A binder for this cupin domain-containing protein from Enterobacteriaceae must cover a surface of mixed chemistry. The site consists largely of β-strands, on which aliphatic and aromatic side chains lie among acidic and basic ones. Burying the nonpolar groups is favorable, but any charge or backbone amide buried with them gives up water and needs a new partner.

The target has the sequence: MSADERQPVRINTQEAANWHGQPQRQVCPLFSGTSETVLLQKIAPGERIFCAPLVGGAEILLLQGELHAPEGCYGAGSWMRFPPDDMPALMATASRALFYLKTGHLSPTTLTGATL

The starting design is a minibinder of 94 residues: MRIIYINLDGKVIVIFESDNKEFDDKEEAKKFAKKQLKKSKKQFGLKDDDVEILPPFYKSNSKNLNRIIIDLPYKNGDKYIVELKFVYSYDDYN

All structures and outcomes described here are computational predictions, not experimental measurements. Each mutant combines several changes to the binder and is compared with the working design, the best obtained up to that point.

The mutant N7Q, R67V, N76T ranks level with the starting design. In the binder's first strand, Gln7 keeps the hydrogen bonds of Asn7 to target Ile11 and Thr13, which are made through the main chain. Val67 gives up the arginine's bond to the backbone of target Gly77, while Thr76 bonds to target Pro108 in place of Thr110. These differences appear to be minor or to cancel, and none is kept.

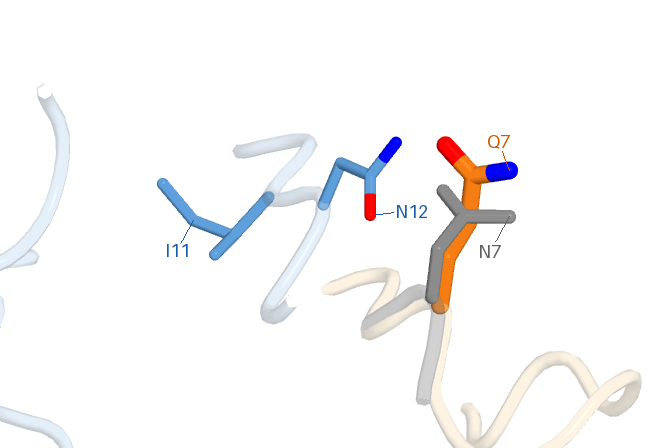
N7Q is shown beside target Ile11 and Asn12, with the old side chain in gray, the new one in orange and target residues in blue. Each close-up shows one of several predicted models, with close polar atoms joined by dashes; the text follows the consensus of the predictions, so the two can differ.

Combining L8I, I15M and D71S also leaves the ranking essentially unchanged. Binder residue 8 shifts from target Thr13 toward Leu98, and Met15, in the second strand, extends to target Trp79. Ser71 loses the salt bridge that Asp71 forms with target Arg81, so that bridge may be dispensable, or offset by the added nonpolar contact. The starting design stays in place.

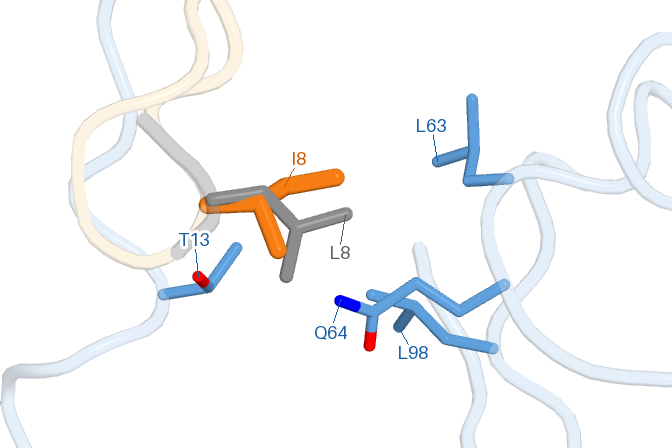
L8I is shown with target Thr13, Leu63, Gln64 and Leu98.

With R2H, I3L and L65Y, the design again scores about the same and is not adopted. His2 replaces a salt bridge to target Glu36 with hydrogen bonds to Glu36 and Arg6, and Leu3 adds contact with target Pro8. From a binder loop, Tyr65 bonds to the target backbone at Leu62 and Leu63. Such polar contacts may do little more than repay the cost of displacing water.

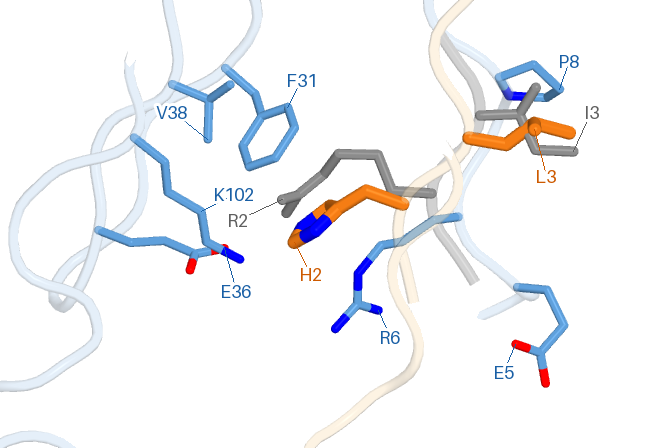
R2H and I3L are shown among target Glu5, Arg6, Pro8, Phe31, Glu36, Val38 and Lys102.

The mutant N7E, K59A, D71R, E83D ranks worse and is set aside. Glu7 gains a salt bridge to target Arg10, and Asp83 still pairs with target Arg81. In the binder's fifth strand, however, Ala59 is too short to reach target Glu71 and Phe82 as the lysine does. Arg71 replaces an acidic partner of target Arg81 with a like charge and finds no lasting contact. Either loss could outweigh the gain.

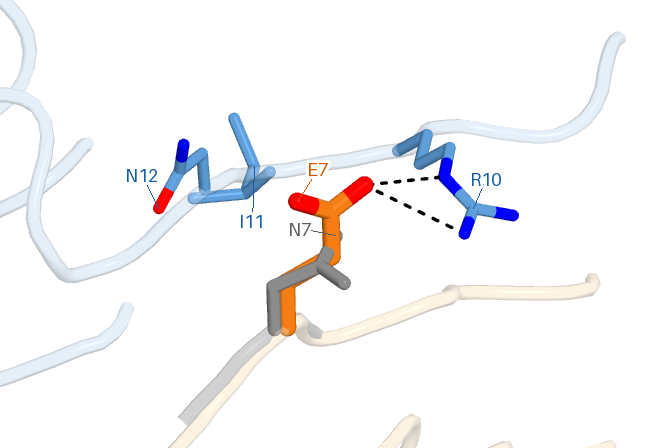
N7E is shown with target Arg10, Ile11 and Asn12.

When N7E is joined instead by N61K, D71Y and K85Y, the mutant scores above the starting design and becomes the working design. Glu7 again pairs with target Arg10, and the binder's loop residue Lys61 retains the asparagine's contacts with target Cys73 and Tyr74. In the sixth and eighth strands, tyrosines replace residues that formed salt bridges. Tyr71 lies against target Glu59 and Arg81 and hydrogen-bonds to Glu59 and Trp79, while Tyr85 lies against target Glu59 and Trp79 and bonds to Glu59 and Lys102. A ring bearing a hydroxyl plausibly suits this partly aromatic, partly charged patch, although no single change can be credited.

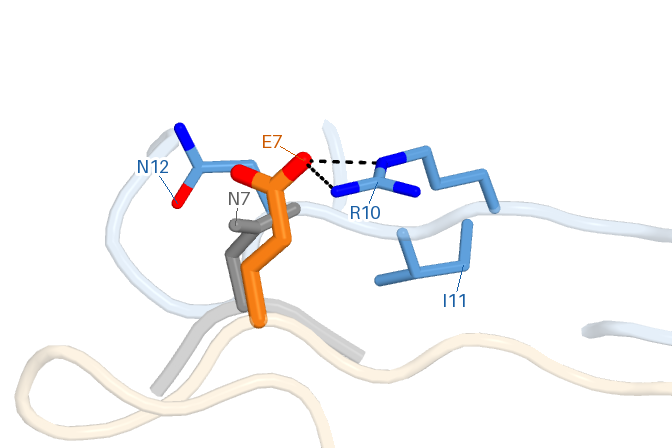
N7E is shown in this mutant next to target Arg10, Ile11 and Asn12.

Introducing I6L, V12Q, E17D and Y85E gives a mutant that ranks far worse than the new working design. Glu85 forfeits the tyrosine's hydrogen bonds and places a carboxylate near target Glu59, a likely source of repulsion. The shorter Asp17 keeps its salt bridge to target Lys102 but loses the bond to Tyr100, and Leu6 no longer meets target Leu63. Binder position 12 has little contact in either form.

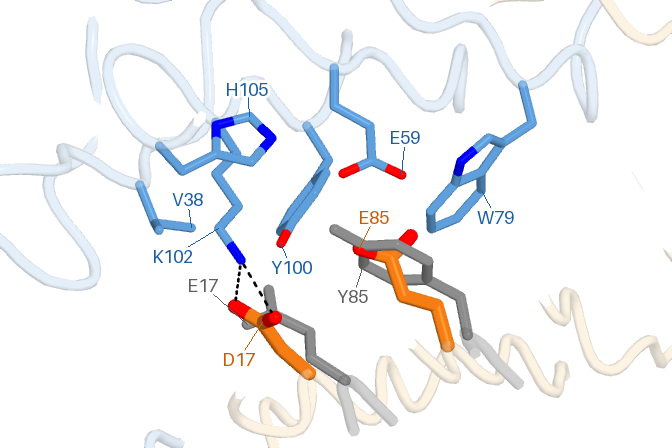
Y85E and E17D are shown with target Val38, Glu59, Trp79, Tyr100, Lys102 and His105.

The combination I6M, F57M, I69Y scores below the working design. In a binder loop, Phe57 rests across target Arg81, Phe82 and Pro83, whereas Met57 keeps only Pro83 of these and reaches toward Leu111. Met6 and Tyr69 retain the partners of the isoleucines they replace. Loss of the flat ring is thus a reasonable suspect, though binder Tyr85 also loses its bond to target Glu59.

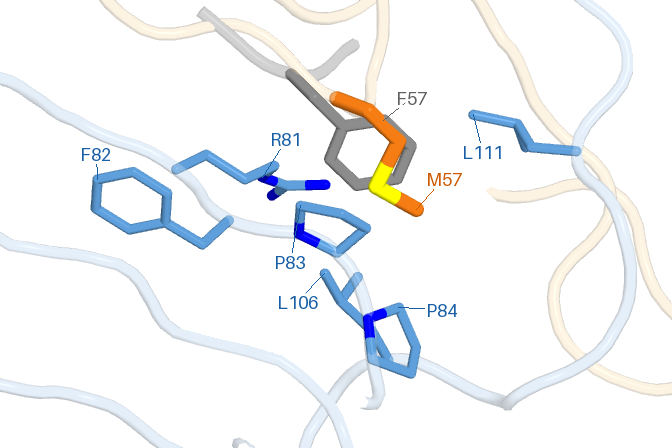
F57M is shown with target Arg81, Phe82, Pro83, Pro84, Leu106 and Leu111.

The mutant I4L, N76L, E83D ranks better, and all three changes pass into the working design. Asn76, in the binder's seventh strand, only grazes the target, but Leu76 settles against target Leu106, Ser107, Pro108 and Leu111, a largely nonpolar stretch that should prefer a hydrocarbon to an amide. Leu4 adds target Val9 to its neighbors Leu30 and Tyr100, and Asp83 preserves the salt bridge to target Arg81. Greater hydrophobic burial is the likely benefit, though its division among the changes is unknown.

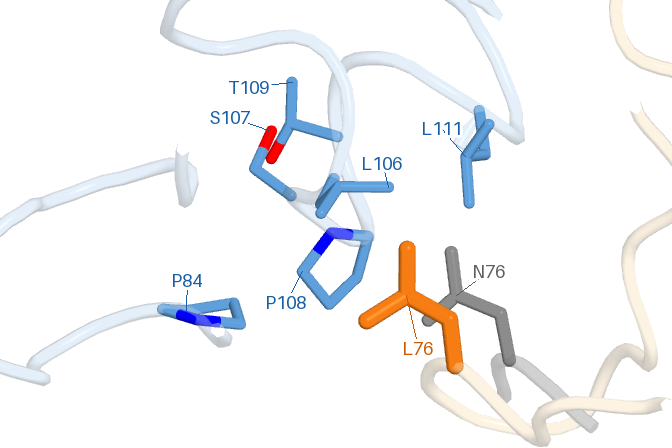
N76L is shown with target Pro84, Leu106, Ser107, Pro108, Thr109 and Leu111.

Together, E22D, F57A, I81L and D92N score far below this working design. Ala57 touches only target Pro83, giving up the ring's contact with Arg81 and Phe82. In the binder's third strand, Glu22 lies on target Leu111 and bonds to the backbone of Thr112, which the shorter Asp22 scarcely reaches. Leu81 and Asn92 behave much like their predecessors, so the shortened side chains at 22 and 57 are the probable causes.

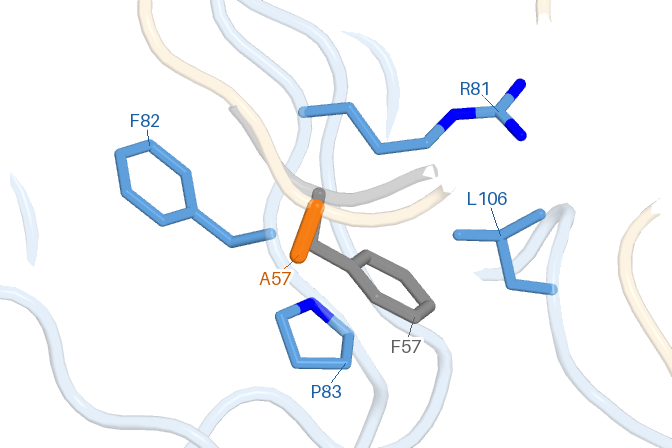
F57A is shown with target Arg81, Phe82, Pro83 and Leu106.

A mutant carrying F57W, R67W and I81T ranks worse. Trp57 keeps the partners of the phenylalanine and adds target Leu106, so its contacts do not explain the decline. Trp67 exchanges the bond to target Gly77 for contact with Trp79, and Thr81, in the eighth strand, loses the isoleucine's hold on target Leu111. A small polar side chain may cover that leucine poorly.

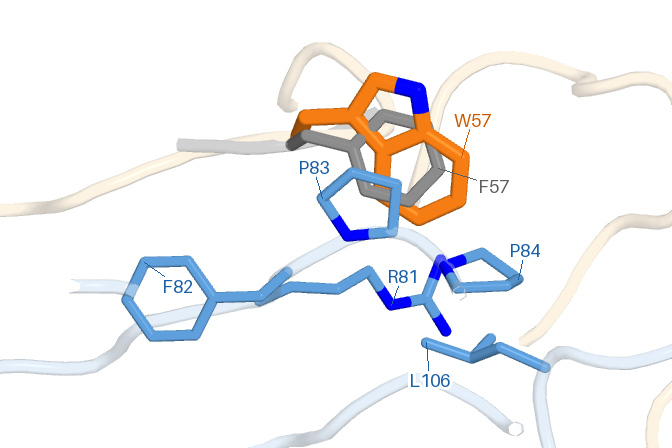
F57W is shown with target Arg81, Phe82, Pro83, Pro84 and Leu106.

With Y5H, I13P and E22R, the design ranks far worse. His5 maintains main-chain pairing with target Val9 and Ile11 but loses the tyrosine's contact with Pro8. Pro13 leaves target Leu63 and, lacking an amide hydrogen, may disturb the binder's second strand. Arg22 bonds to the target backbone at Thr110 instead of Thr112. Binder Tyr71 also parts from target Glu59, suggesting that the disturbance spreads beyond the changed positions.

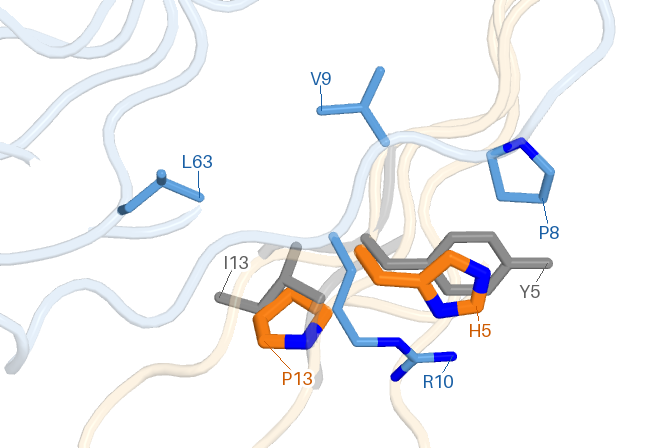
Y5H and I13P are shown with target Pro8, Val9, Arg10 and Leu63.

The set E7P, S60A, R67Q scores below the working design. Pro7 loses both the salt bridge to target Arg10 and the strand pairing with Ile11 and Thr13, consistent with a residue whose backbone cannot donate a hydrogen bond. Ala60 still pairs with target Trp79 but no longer bonds to Ser78, and Gln67 preserves the bond to target Gly77. The interrupted first strand seems the likeliest cost.

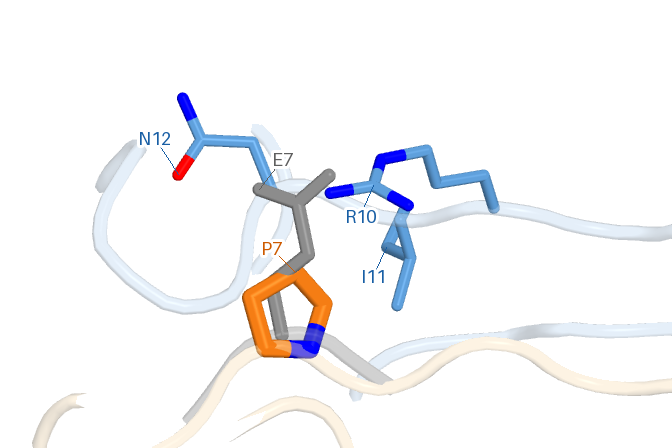
E7P is shown with target Arg10, Ile11 and Asn12.

Making F57L, K59I, L76M and D83W at once yields a mutant that ranks worse. Ile59 keeps nonpolar contact with target Tyr74, Met80 and Phe82 but cannot pair with the target's Glu71. Leu57 loses target Phe82, and Met76 loses target Leu111. Trp83 spreads over target Arg81, His105 and Leu106 at the expense of the salt bridge to Arg81. The added bulk apparently fails to compensate for these losses.

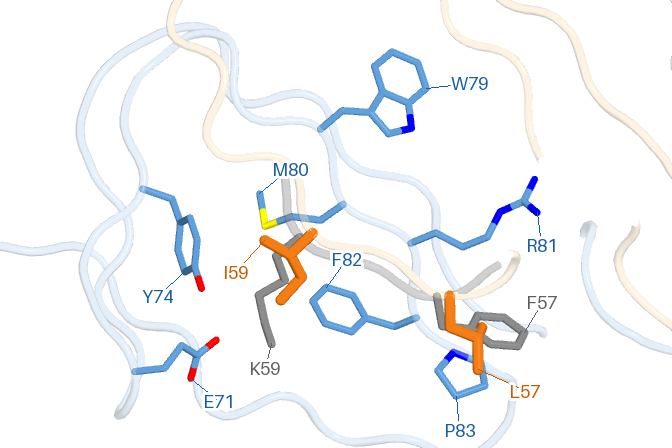
K59I and F57L are shown with target Glu71, Tyr74 and the stretch from Trp79 to Pro83.

The mutant I6V, E7A, R67Y, Y85F scores far below the working design. Phe85 stays on target Trp79 but, without a hydroxyl, cannot bond to Glu59 or Lys102. Ala7 retains the strand pairing and loses the salt bridge to target Arg10, while the smaller Val6 withdraws from target Ile11 and Leu63. Tyr67 still bonds to target Gly77. Pairing the first strand's backbone therefore seems insufficient without the side-chain contacts that accompany it here and elsewhere.

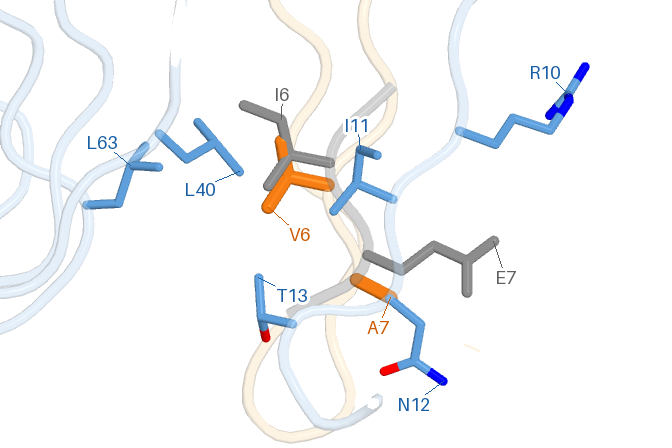
E7A and I6V are shown with target Arg10, Ile11, Asn12, Thr13, Leu40 and Leu63.

Taken together, Y5I, L8K, K61V and V87N rank far worse. Ile5 and Lys8 keep the target neighbors of the residues they replace, so their contacts offer little explanation. Val61 abandons target Cys73 and Tyr74. In the eighth strand, Asn87 loses the valine's contact with target Trp79 and sets a polar amide against the target's Leu61, probably a poor match.

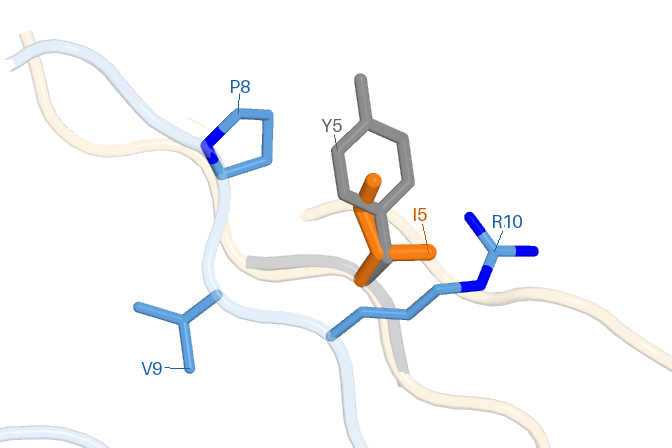
Y5I is shown with target Pro8, Val9 and Arg10.

The combination E22L, K59R, Y85E scores far below the working design. Arg59 reproduces the lysine's salt bridge and nonpolar contacts, whereas Leu22 remains on target Leu111 without bonding to Thr112. Glu85 now pairs with target Lys102 and bonds to Trp79, yet still sits close to the target's Glu59. Both mutants containing Glu85 fall steeply, which supports repulsion as a cause without isolating it.

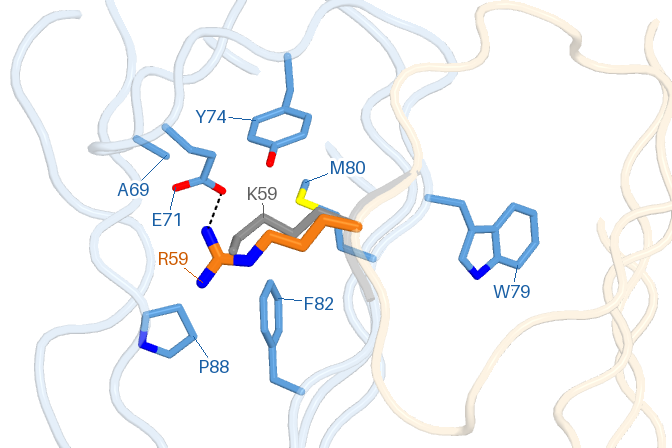
K59R is shown with target Ala69, Glu71, Tyr74, Trp79, Met80, Phe82 and Pro88.

The best design overall thus carries I4L, N7E, N61K, D71Y, N76L, E83D and K85Y. It ranks far better than the starting design, and its interface is predicted with confidence.

Its sequence is: MRILYIELDGKVIVIFESDNKEFDDKEEAKKFAKKQLKKSKKQFGLKDDDVEILPPFYKSKSKNLNRIIIYLPYKLGDKYIVDLYFVYSYDDYN

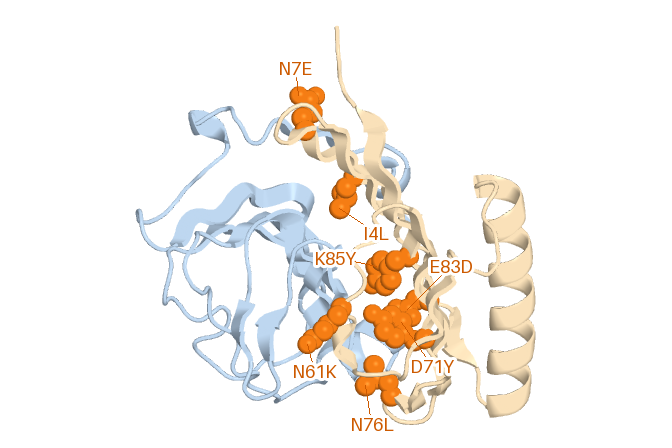
The final complex is shown with the target in pale blue, the binder in pale orange and the side chains that differ from the start as orange spheres.

Against this target, the predictions favor a binder that pairs its backbone with two target strands, through binder residues 3 to 7 along Val9 to Thr13 and residues 58 to 62 along Ser78 to Arg81. Side-chain preferences remain inferences, since the changes come in groups. Aliphatic residues at binder positions 4, 6, 13, 15 and 87 cover the nonpolar face of the target sheet, while binder Leu76 and Ile81 meet target Leu111, and binder Phe57 spans target Arg81 to Pro83. Tyrosines at binder positions 71 and 85 suit the mixed patch around target Glu59 and Trp79. Among charged residues, the predictions favor binder Glu7 opposite target Arg10, Glu17 opposite Lys102, Lys59 opposite Glu71 and an acid at 83 opposite Arg81, with binder Glu22 reaching the backbone of target Thr112. They disfavor proline in the binder's strands, an acid or a ring without a hydroxyl at position 85, shortened side chains at 6, 22 and 57, and small polar residues at 81 and 87.